# Nanobody substitutions against an Acariformes Nas2 domain protein

The target was a Nas2 N-terminal domain-containing protein from Acariformes, possibly just one domain of it. The site was a helical surface bearing both charged and hydrophobic side chains.

Target sequence: MMSSDTANDRQQALRKELLDLNSQRSKLENDIKEWQSILASQSVGMNDSLVDNNGFPRNDIDIHQIRIARNKIICLNNDIKILMTQIEEKLFAFHDLAKSQDNTNDTNSHK

Starting nanobody: QVQLQESGGGLVQPGGSLRLSCAASGFTDSNTEMSWVRQAPGEGREWVSSITSFRGRTYYADSVKGRFTIARDNVKNTLYLLMDSLKSDDTAVYYCARLNIATIAYDSWGQGTQVTVSS

The two are predicted to dock like this:
């Protein structure tokens, strides 16, 4: 029942799934950029201290906003890692399906 | 924009070994896959091997599996193809190419390096 038309249909389906997953990744990357811009607006990175030399909360920054932004960036980065793992698995399936077709219909099998 | 330049081709006897290099100008990000593709005289292009940027997963065509090894040096921005147990059927121009994951299409190709396996 597996024909070249069926294999072609599956390859096109994998292509569509890959394009959709990559669109999702692009949206998450844009969301990260927005939260990173909040940190940059206060000249504070992910690891800068939020207390002064005496151990009191700094009063030159919005600590609450920074903590929210840091948390969002961490969660979004974790979501991107999961998404990239899914993309890699589908790329593997995409190549594996093309490899099966190459074994039967590849022009280089005529060598 | 990405520019790719292959090197390391040459003349080798059957059973011999070669290492191809592909220098990439600029960068490599997690949104790409790098490939080796070869073209024998008078034939179409044949996919040989690929490696992903994100986790470095490797894939091989059946005709080269067990004999060729793809590798990547992210510090040097260099892709390698280690070719062992070469056969006359491996004679071809070898190209490195970048697959753009966002479009599922090759968007960059090198100029190629000739590999000739002859006794």
């Amino acid at each position: 029942m597996m024909s070249s038309d069926t294999a072609n249909d599956r390859q096109q389906a994998l292509r569509k799934e890959l394009l959709d997953l990559n669109s999702q990744r692009s949206k998450l990357e844009n969301d990260i950029k927005e939260w990173q811009s909040i940190l940059a607006s206060q000249s504070v990175g992910m690891n800068d201290s939020l207390v002064d030399n005496n151990g009191f909360p700094r009063n030159d920054i919005d600590i609450h906003q920074i903590r929210i932004a840091r948390n969002k960036i961490i969660c979004l980065n974790n979501d991107i890692k999961i998404l990239m793992t899914q993309i890699e698995e589908k790329l593997f399936a995409f190549h594996d399906l093309a490899k099966s077709q190459d074994n039967t219909n590849d022009t280089n099998s005529h060598k | 924009q990405v520019q790719l330049q292959e090197s390391g081709g040459g003349l080798v006897q059957p059973g011999g070994s070669l290492r191809l290099s592909c220098a990439a100008s600029g960068f490599t990000d997690s949104n790409t896959e790098m490939s080796w593709v070869r073209q024998a005289p008078g034939e179409g292009r044949e996919w040989v091997s690929s490696i992903t940027s994100f986790r470095g997963r490797t894939y091989y065509a059946d005709s080269v599996k067990g004999r060729f090894t793809i590798a990547r040096d992210n510090v040097k921005n260099t892709l390698y193809l280690l070719m062992d147990s070469l056969k006359s059927d491996d004679t071809a121009v070898y190209y490195c190419a970048r697959l753009n994951i966002a479009t599922i299409a090759y968007d960059s190709w090198g100029q190629g390096t000739q590999v000739t396996v002859s006794s």

All structures and outcomes described here were computed, not measured. Residues are numbered sequentially along each chain, not by an antibody scheme. Every substitution was made in the binder, on the best design so far, called the parent.

1. Ser30Phe replaced a CDR1 serine that grazed target Arg25 and Met84. The modelled interaction was about as strong as before, and the parent was kept. Phe30 found no steady partner, and binder Asn31 lost contact with target Arg25, apparently at little cost.

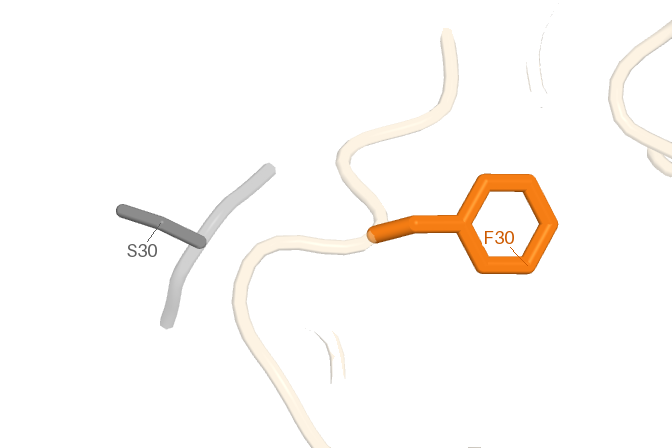
Ser30Phe, with the old binder laid onto the new pose, the old side chain gray and the new orange; target residues, blue elsewhere, are too distant to draw. Dashes in these pictures mark polar contacts in a single prediction; some don't hold up in repeat predictions, and the text doesn't count them.

2. Arg57Lys altered a CDR2 salt bridge to target Glu89, and Ile104Glu replaced a CDR3 residue resting on target Arg15, Leu18 and Phe94. The predicted effect was negative, and the binder could not be placed reliably. A carboxylate probably suited that largely hydrophobic patch poorly, though neither substitution was tested alone.

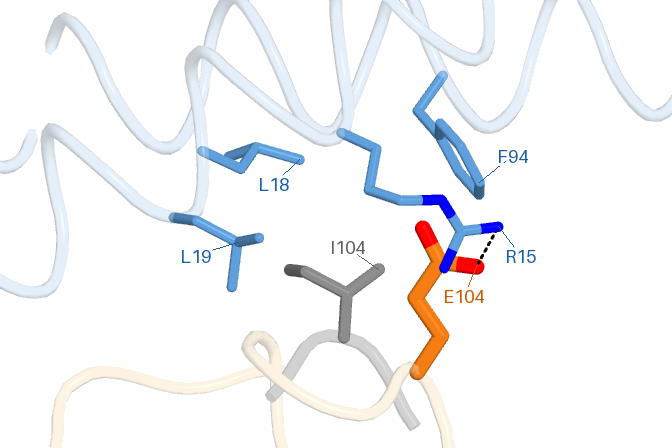
Ile104Glu with target Arg15, Leu18, Leu19 and Phe94.

3. Ser30Phe was paired with Arg55Leu, which replaced a CDR2 arginine salt-bridged to target Glu88 and Glu89. The predicted effect was neutral, and the parent stayed. In a shifted pose, Leu55 lay against target Thr85 and Glu88 and kept the backbone hydrogen bond to Glu88, perhaps offsetting the lost charge pairs.

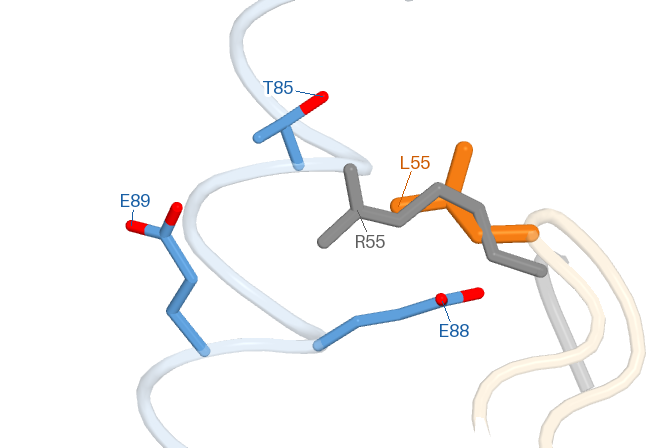
Arg55Leu with target Thr85, Glu88 and Glu89.

4. Asn31Tyr changed a CDR1 residue hydrogen-bonded to target Arg25, and Ser50Gln a CDR2 residue that brushed target His95. With the modelled interaction essentially unchanged, neither was kept. Tyr31 leaned on target Arg25 and Met84. Gln50 hydrogen-bonded to His95 while binder Glu33 let go of it, suggesting that contacts were merely exchanged.

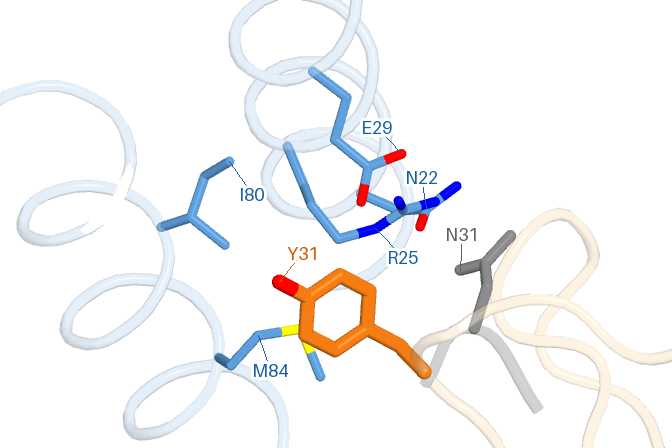
Asn31Tyr with target Asn22, Arg25, Glu29, Ile80 and Met84.

5. Ile101Tyr and Ile104Asn replaced two CDR3 isoleucines, the first touching target Leu91 and the second Arg15, Leu18 and Phe94. The modelled interaction got weaker, with no dependable pose. Added bulk at 101 or lost hydrophobic surface at 104 could have been responsible.

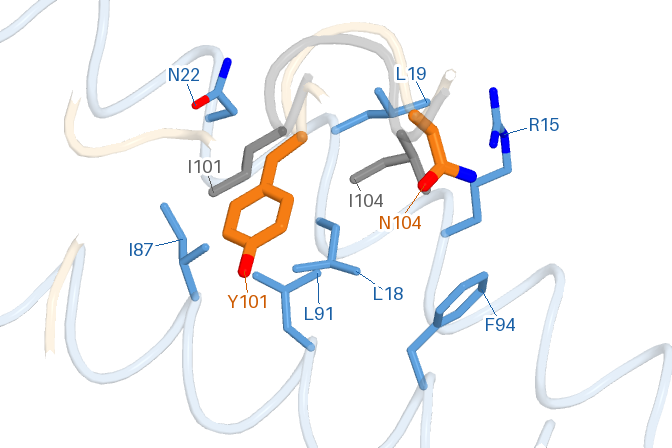
Ile104Asn and Ile101Tyr laid onto the parent's pose, with target residues including Leu18, Leu91 and Phe94.

6. Thr52Lys and Phe54His changed CDR2, where the threonine hydrogen-bonded to target Glu88 and the phenylalanine lay across Lys81, Met84 and Glu88. The pair had a negative predicted effect and left the pose uncertain. Histidine may have been too polar to replace the phenyl ring, or lysine too long for its space.

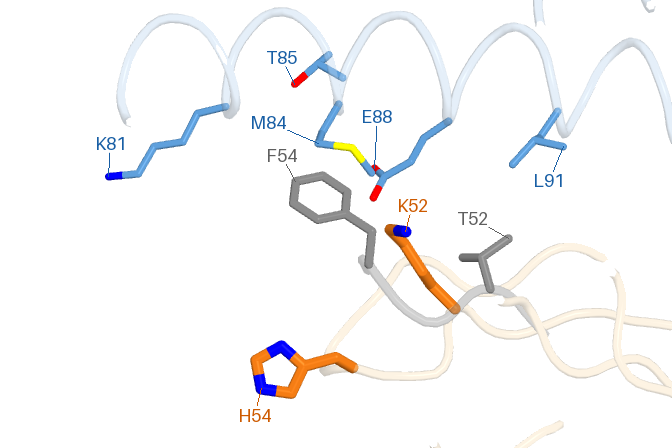
Thr52Lys and Phe54His with target Lys81, Met84, Thr85, Glu88 and Leu91.

7. Glu33Arg, Arg55Glu and Arg57Lys altered a CDR1 hydrogen bond to target His95 and the salt bridges to target Glu88 and Glu89. The modelled interaction weakened, and no reliable pose emerged. Repulsion between the new Glu55 and the target glutamates was one plausible cause.

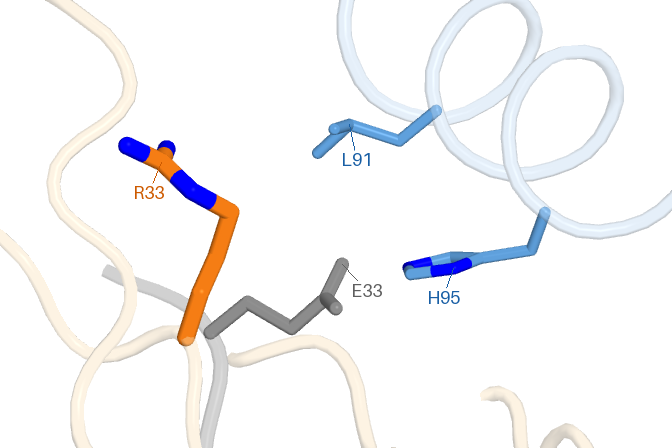
Glu33Arg laid onto the parent's pose, with target Leu91 and His95.

8. Leu99Phe changed a CDR3 leucine that had no steady contact with the target. The modelled interaction became much stronger, and this design became the parent. Phe99 settled against target Leu91, Phe94 and His95, so the larger, flat ring probably filled space that leucine could not. The pose shifted, bringing binder framework residue Trp47 onto target Phe92.

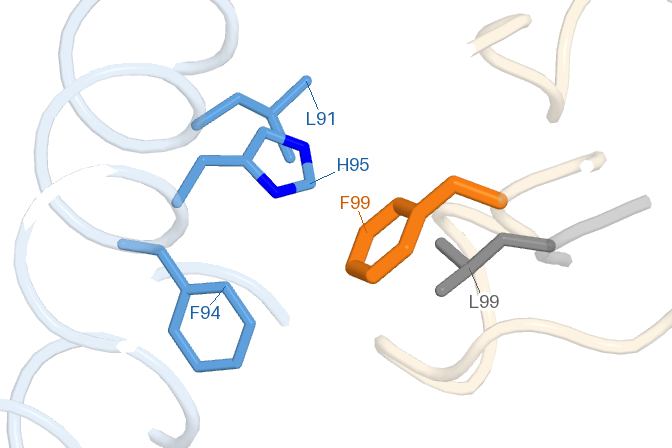
Leu99Phe with target Leu91, Phe94 and His95.

9. Ser53Gly replaced a CDR2 residue with no regular target partner, and Ala102Arg a CDR3 residue that skimmed target Leu19 and Asn22. The predicted effect was positive, and both were carried forward. Arg102 hydrogen-bonded to target Ser26, formed a salt bridge with Glu29 and lay along Arg25 despite their like charges. These polar contacts may explain the gain, although Gly53, still without a partner, could have helped by loosening its loop.

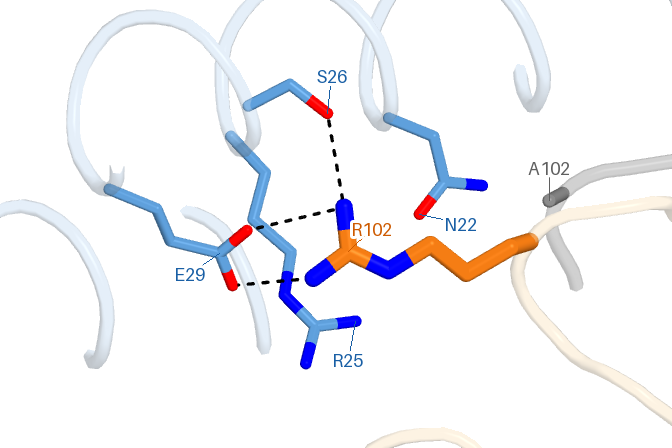
Ala102Arg with target Asn22, Arg25, Ser26 and Glu29.

10. Ser30Trp, Arg102Tyr and Ile104Asp came together. In the parent, Ser30 hydrogen-bonded to target Arg25, Arg102 engaged Arg25, Ser26 and Glu29, and Ile104 covered Arg15, Leu18, Leu19 and Phe94. The predicted effect was strongly negative, with no trustworthy pose. Like the earlier polar replacements at 104, aspartate probably suited the hydrophobic patch badly, but its share could not be separated.

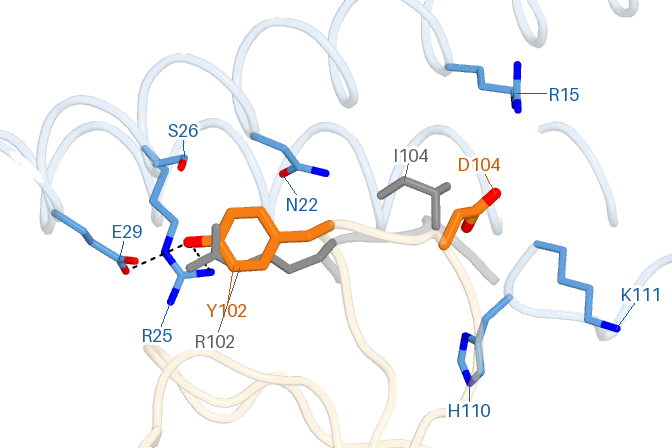
Arg102Tyr and Ile104Asp with target residues including Arg15, Arg25, Ser26 and Glu29.

11. Glu33Gln, Phe99Glu and Arg102Gly replaced, respectively, a partner of target His95, the ring on target Leu91, Phe94 and His95, and the arginine paired with target Glu29. The modelled interaction got much weaker, and the binder's position was unresolved. Putting a charge where the ring had met hydrophobic side chains was a likely contributor.

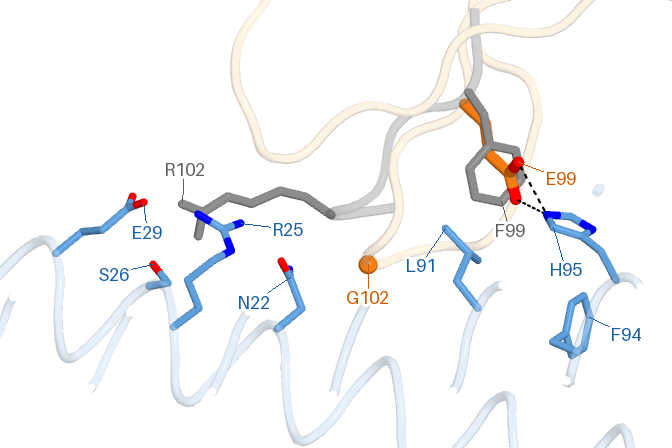
Arg102Gly and Phe99Glu with target residues including Glu29, Leu91, Phe94 and His95.

12. Ser30Gln, Tyr59Val and Thr103Trp changed three hydrogen-bonding residues. Ser30 bonded to target Arg25, and Thr103 had a backbone bond to target Arg15. Tyr59, in CDR2, bonded to the backbone of target Glu88 and rested on Phe92. A large negative predicted effect followed, without a reliable pose. Valine may have been too short to stand in for tyrosine, or the larger residues at 30 and 103 may have crowded the interface.

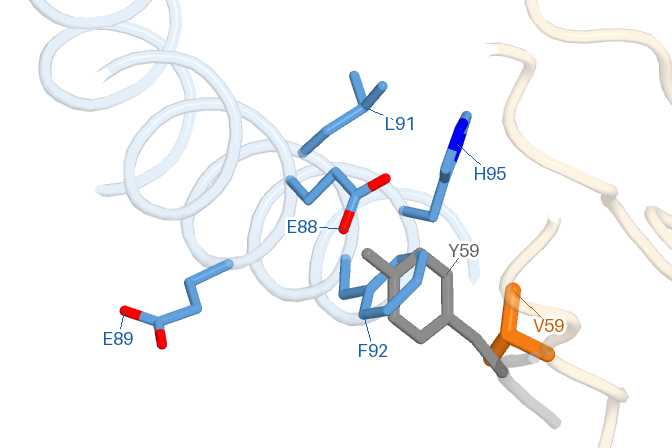
Tyr59Val with target Glu88, Glu89, Leu91, Phe92 and His95.

13. Thr58Pro, at a CDR2 position without steady contacts, accompanied Ile101Met and Ile104Val. Ile101 touched target Leu91 and had a backbone hydrogen bond to Asn22, while Ile104 sat on the patch around target Leu18. The modelled interaction got stronger, and all three entered the parent. Met101 lay against Asn22 and Leu91, Val104 held the same patch, and Pro58 had no steady partner. As the pose shifted, binder Ser30 gained a hydrogen bond to target Glu29, and binder Asn31 to target Asn22 and Ser26, while binder Thr52 and Tyr59 lost theirs to target Glu88. A better fit of CDR1 may explain the gain, which could not be assigned to one substitution.

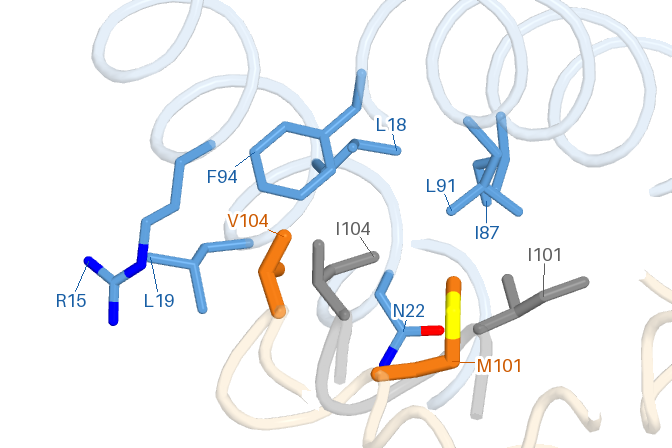
Ile104Val and Ile101Met with target residues including Leu18, Asn22, Leu91 and Phe94.

14. Ser35Asn enlarged a CDR1 residue in marginal contact with target His95. The predicted effect was negative. Asn35 engaged His95 no better, and although binder Thr52 regained target Glu88, the three newly gained CDR1 hydrogen bonds disappeared. The cost therefore seemed indirect, as the contacts at 35 did not explain it.

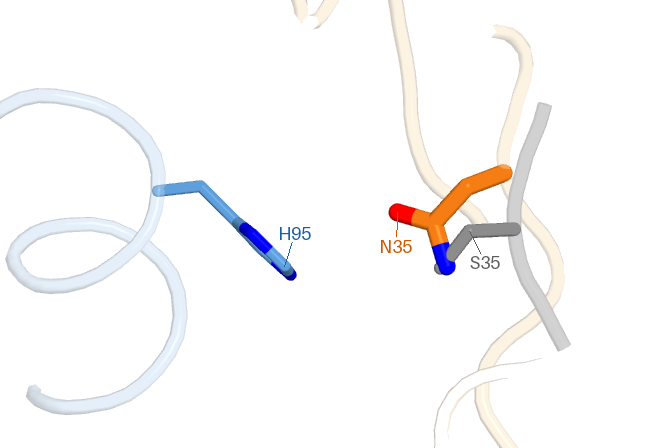
Ser35Asn with target His95.

15. Thr52Lys replaced a residue lightly touching target Glu88 and Leu91. Arg55Asn replaced one that rested on target Met84, hydrogen-bonded to Thr85 and formed a salt bridge with Glu88. Together they weakened the modelled interaction. Both new residues only grazed Glu88, so lysine did not restore the charge pair. Since leucine had been tolerated at 55 in an earlier parent, lost packing may have mattered as much as lost charge.

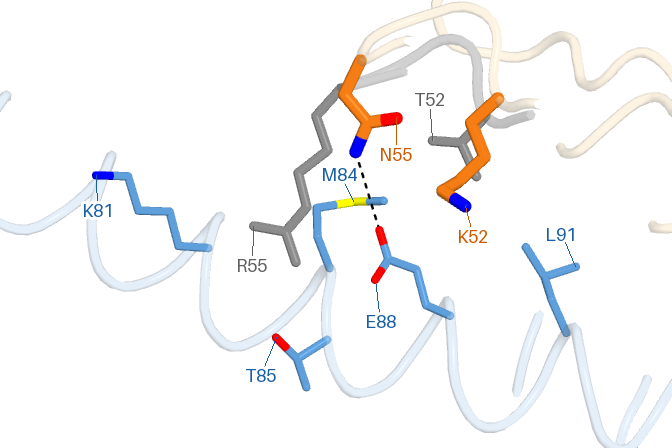
Arg55Asn and Thr52Lys with target Lys81, Met84, Thr85, Glu88 and Leu91.

16. Ser30Tyr replaced a serine that now hydrogen-bonded to target Arg25 and Glu29. The modelled interaction became far weaker. Tyr30 made no lasting contact, the pose moved, and binder Asn31 and Trp47 lost contacts too. Phenylalanine had been tolerated here in the starting design, probably because the serine then contributed little.

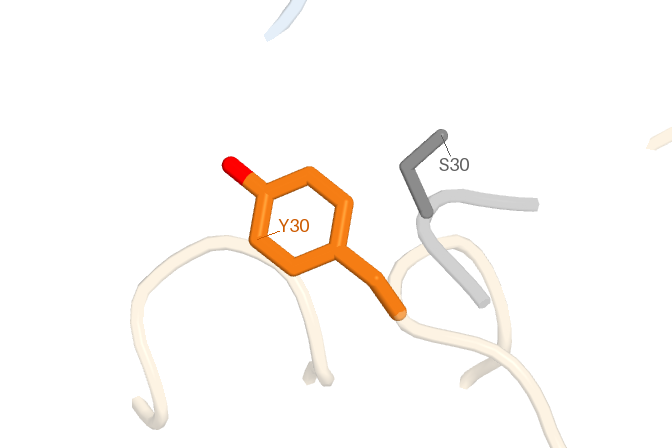
Ser30Tyr, with the old binder laid onto the new pose and no target residue near enough to draw.

17. Ser35Tyr changed the serine beside target His95, and Phe99Asn the ring on target Leu91, Phe94 and His95. The predicted effect was strongly negative, and no dependable pose was found. Loss of the ring's packing was a likely cause, though tyrosine at 35 may also have been too bulky.

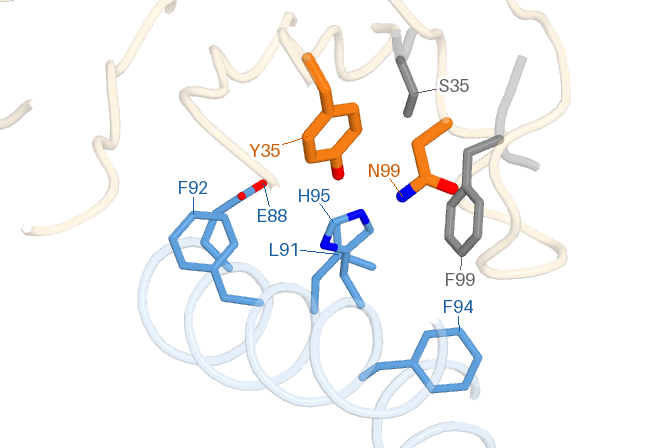
Phe99Asn and Ser35Tyr with target Glu88, Leu91, Phe92, Phe94 and His95.

The best design overall was design 13, carrying Ser53Gly, Thr58Pro, Leu99Phe, Ile101Met, Ala102Arg and Ile104Val. Its modelled interaction was much stronger than the starting nanobody's, and its interface was predicted with confidence.

Final sequence: QVQLQESGGGLVQPGGSLRLSCAASGFTDSNTEMSWVRQAPGEGREWVSSITGFRGRPYYADSVKGRFTIARDNVKNTLYLLMDSLKSDDTAVYYCARFNMRTVAYDSWGQGTQVTVSS

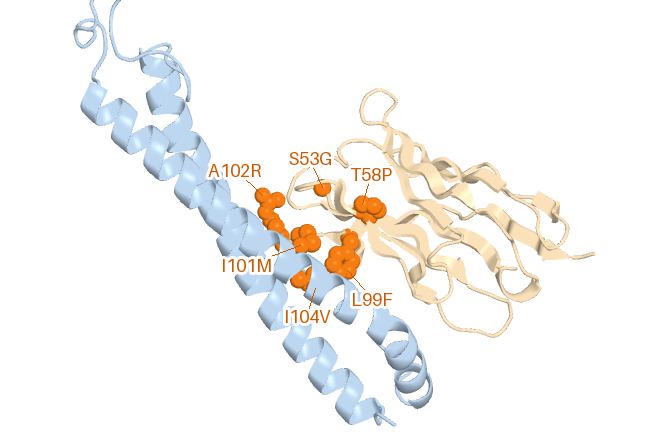
The final complex, with the target pale blue, the binder pale orange and side chains that differ from the start as orange spheres.

Against this target, the predictions favored a hydrophobic CDR3. The clearest evidence was for phenylalanine at binder position 99, against target Leu91, Phe94 and His95. Methionine or isoleucine at 101 covered target Leu91, and valine or isoleucine at 104 suited the patch around target Leu18. Binder Trp47 and Tyr59 added aromatic packing on target Phe92, as did binder Phe54 on target Met84.

Around this core, the predictions favored small hydrogen-bonding residues at binder positions 30 and 31, facing target Asn22, Arg25, Ser26 and Glu29. The best design also kept Glu33 by target His95 and arginines at 55 and 57 by target Glu88. Binder Arg102 arrived with a predicted gain but was not among the final steady contacts. The changes to avoid, mostly inferred from combined substitutions, were polar or acidic residues at 99 and 104, lysine at 52, an acid at 55, larger residues at 35, and a bulky ring at 30 once its serine was hydrogen-bonded to the target.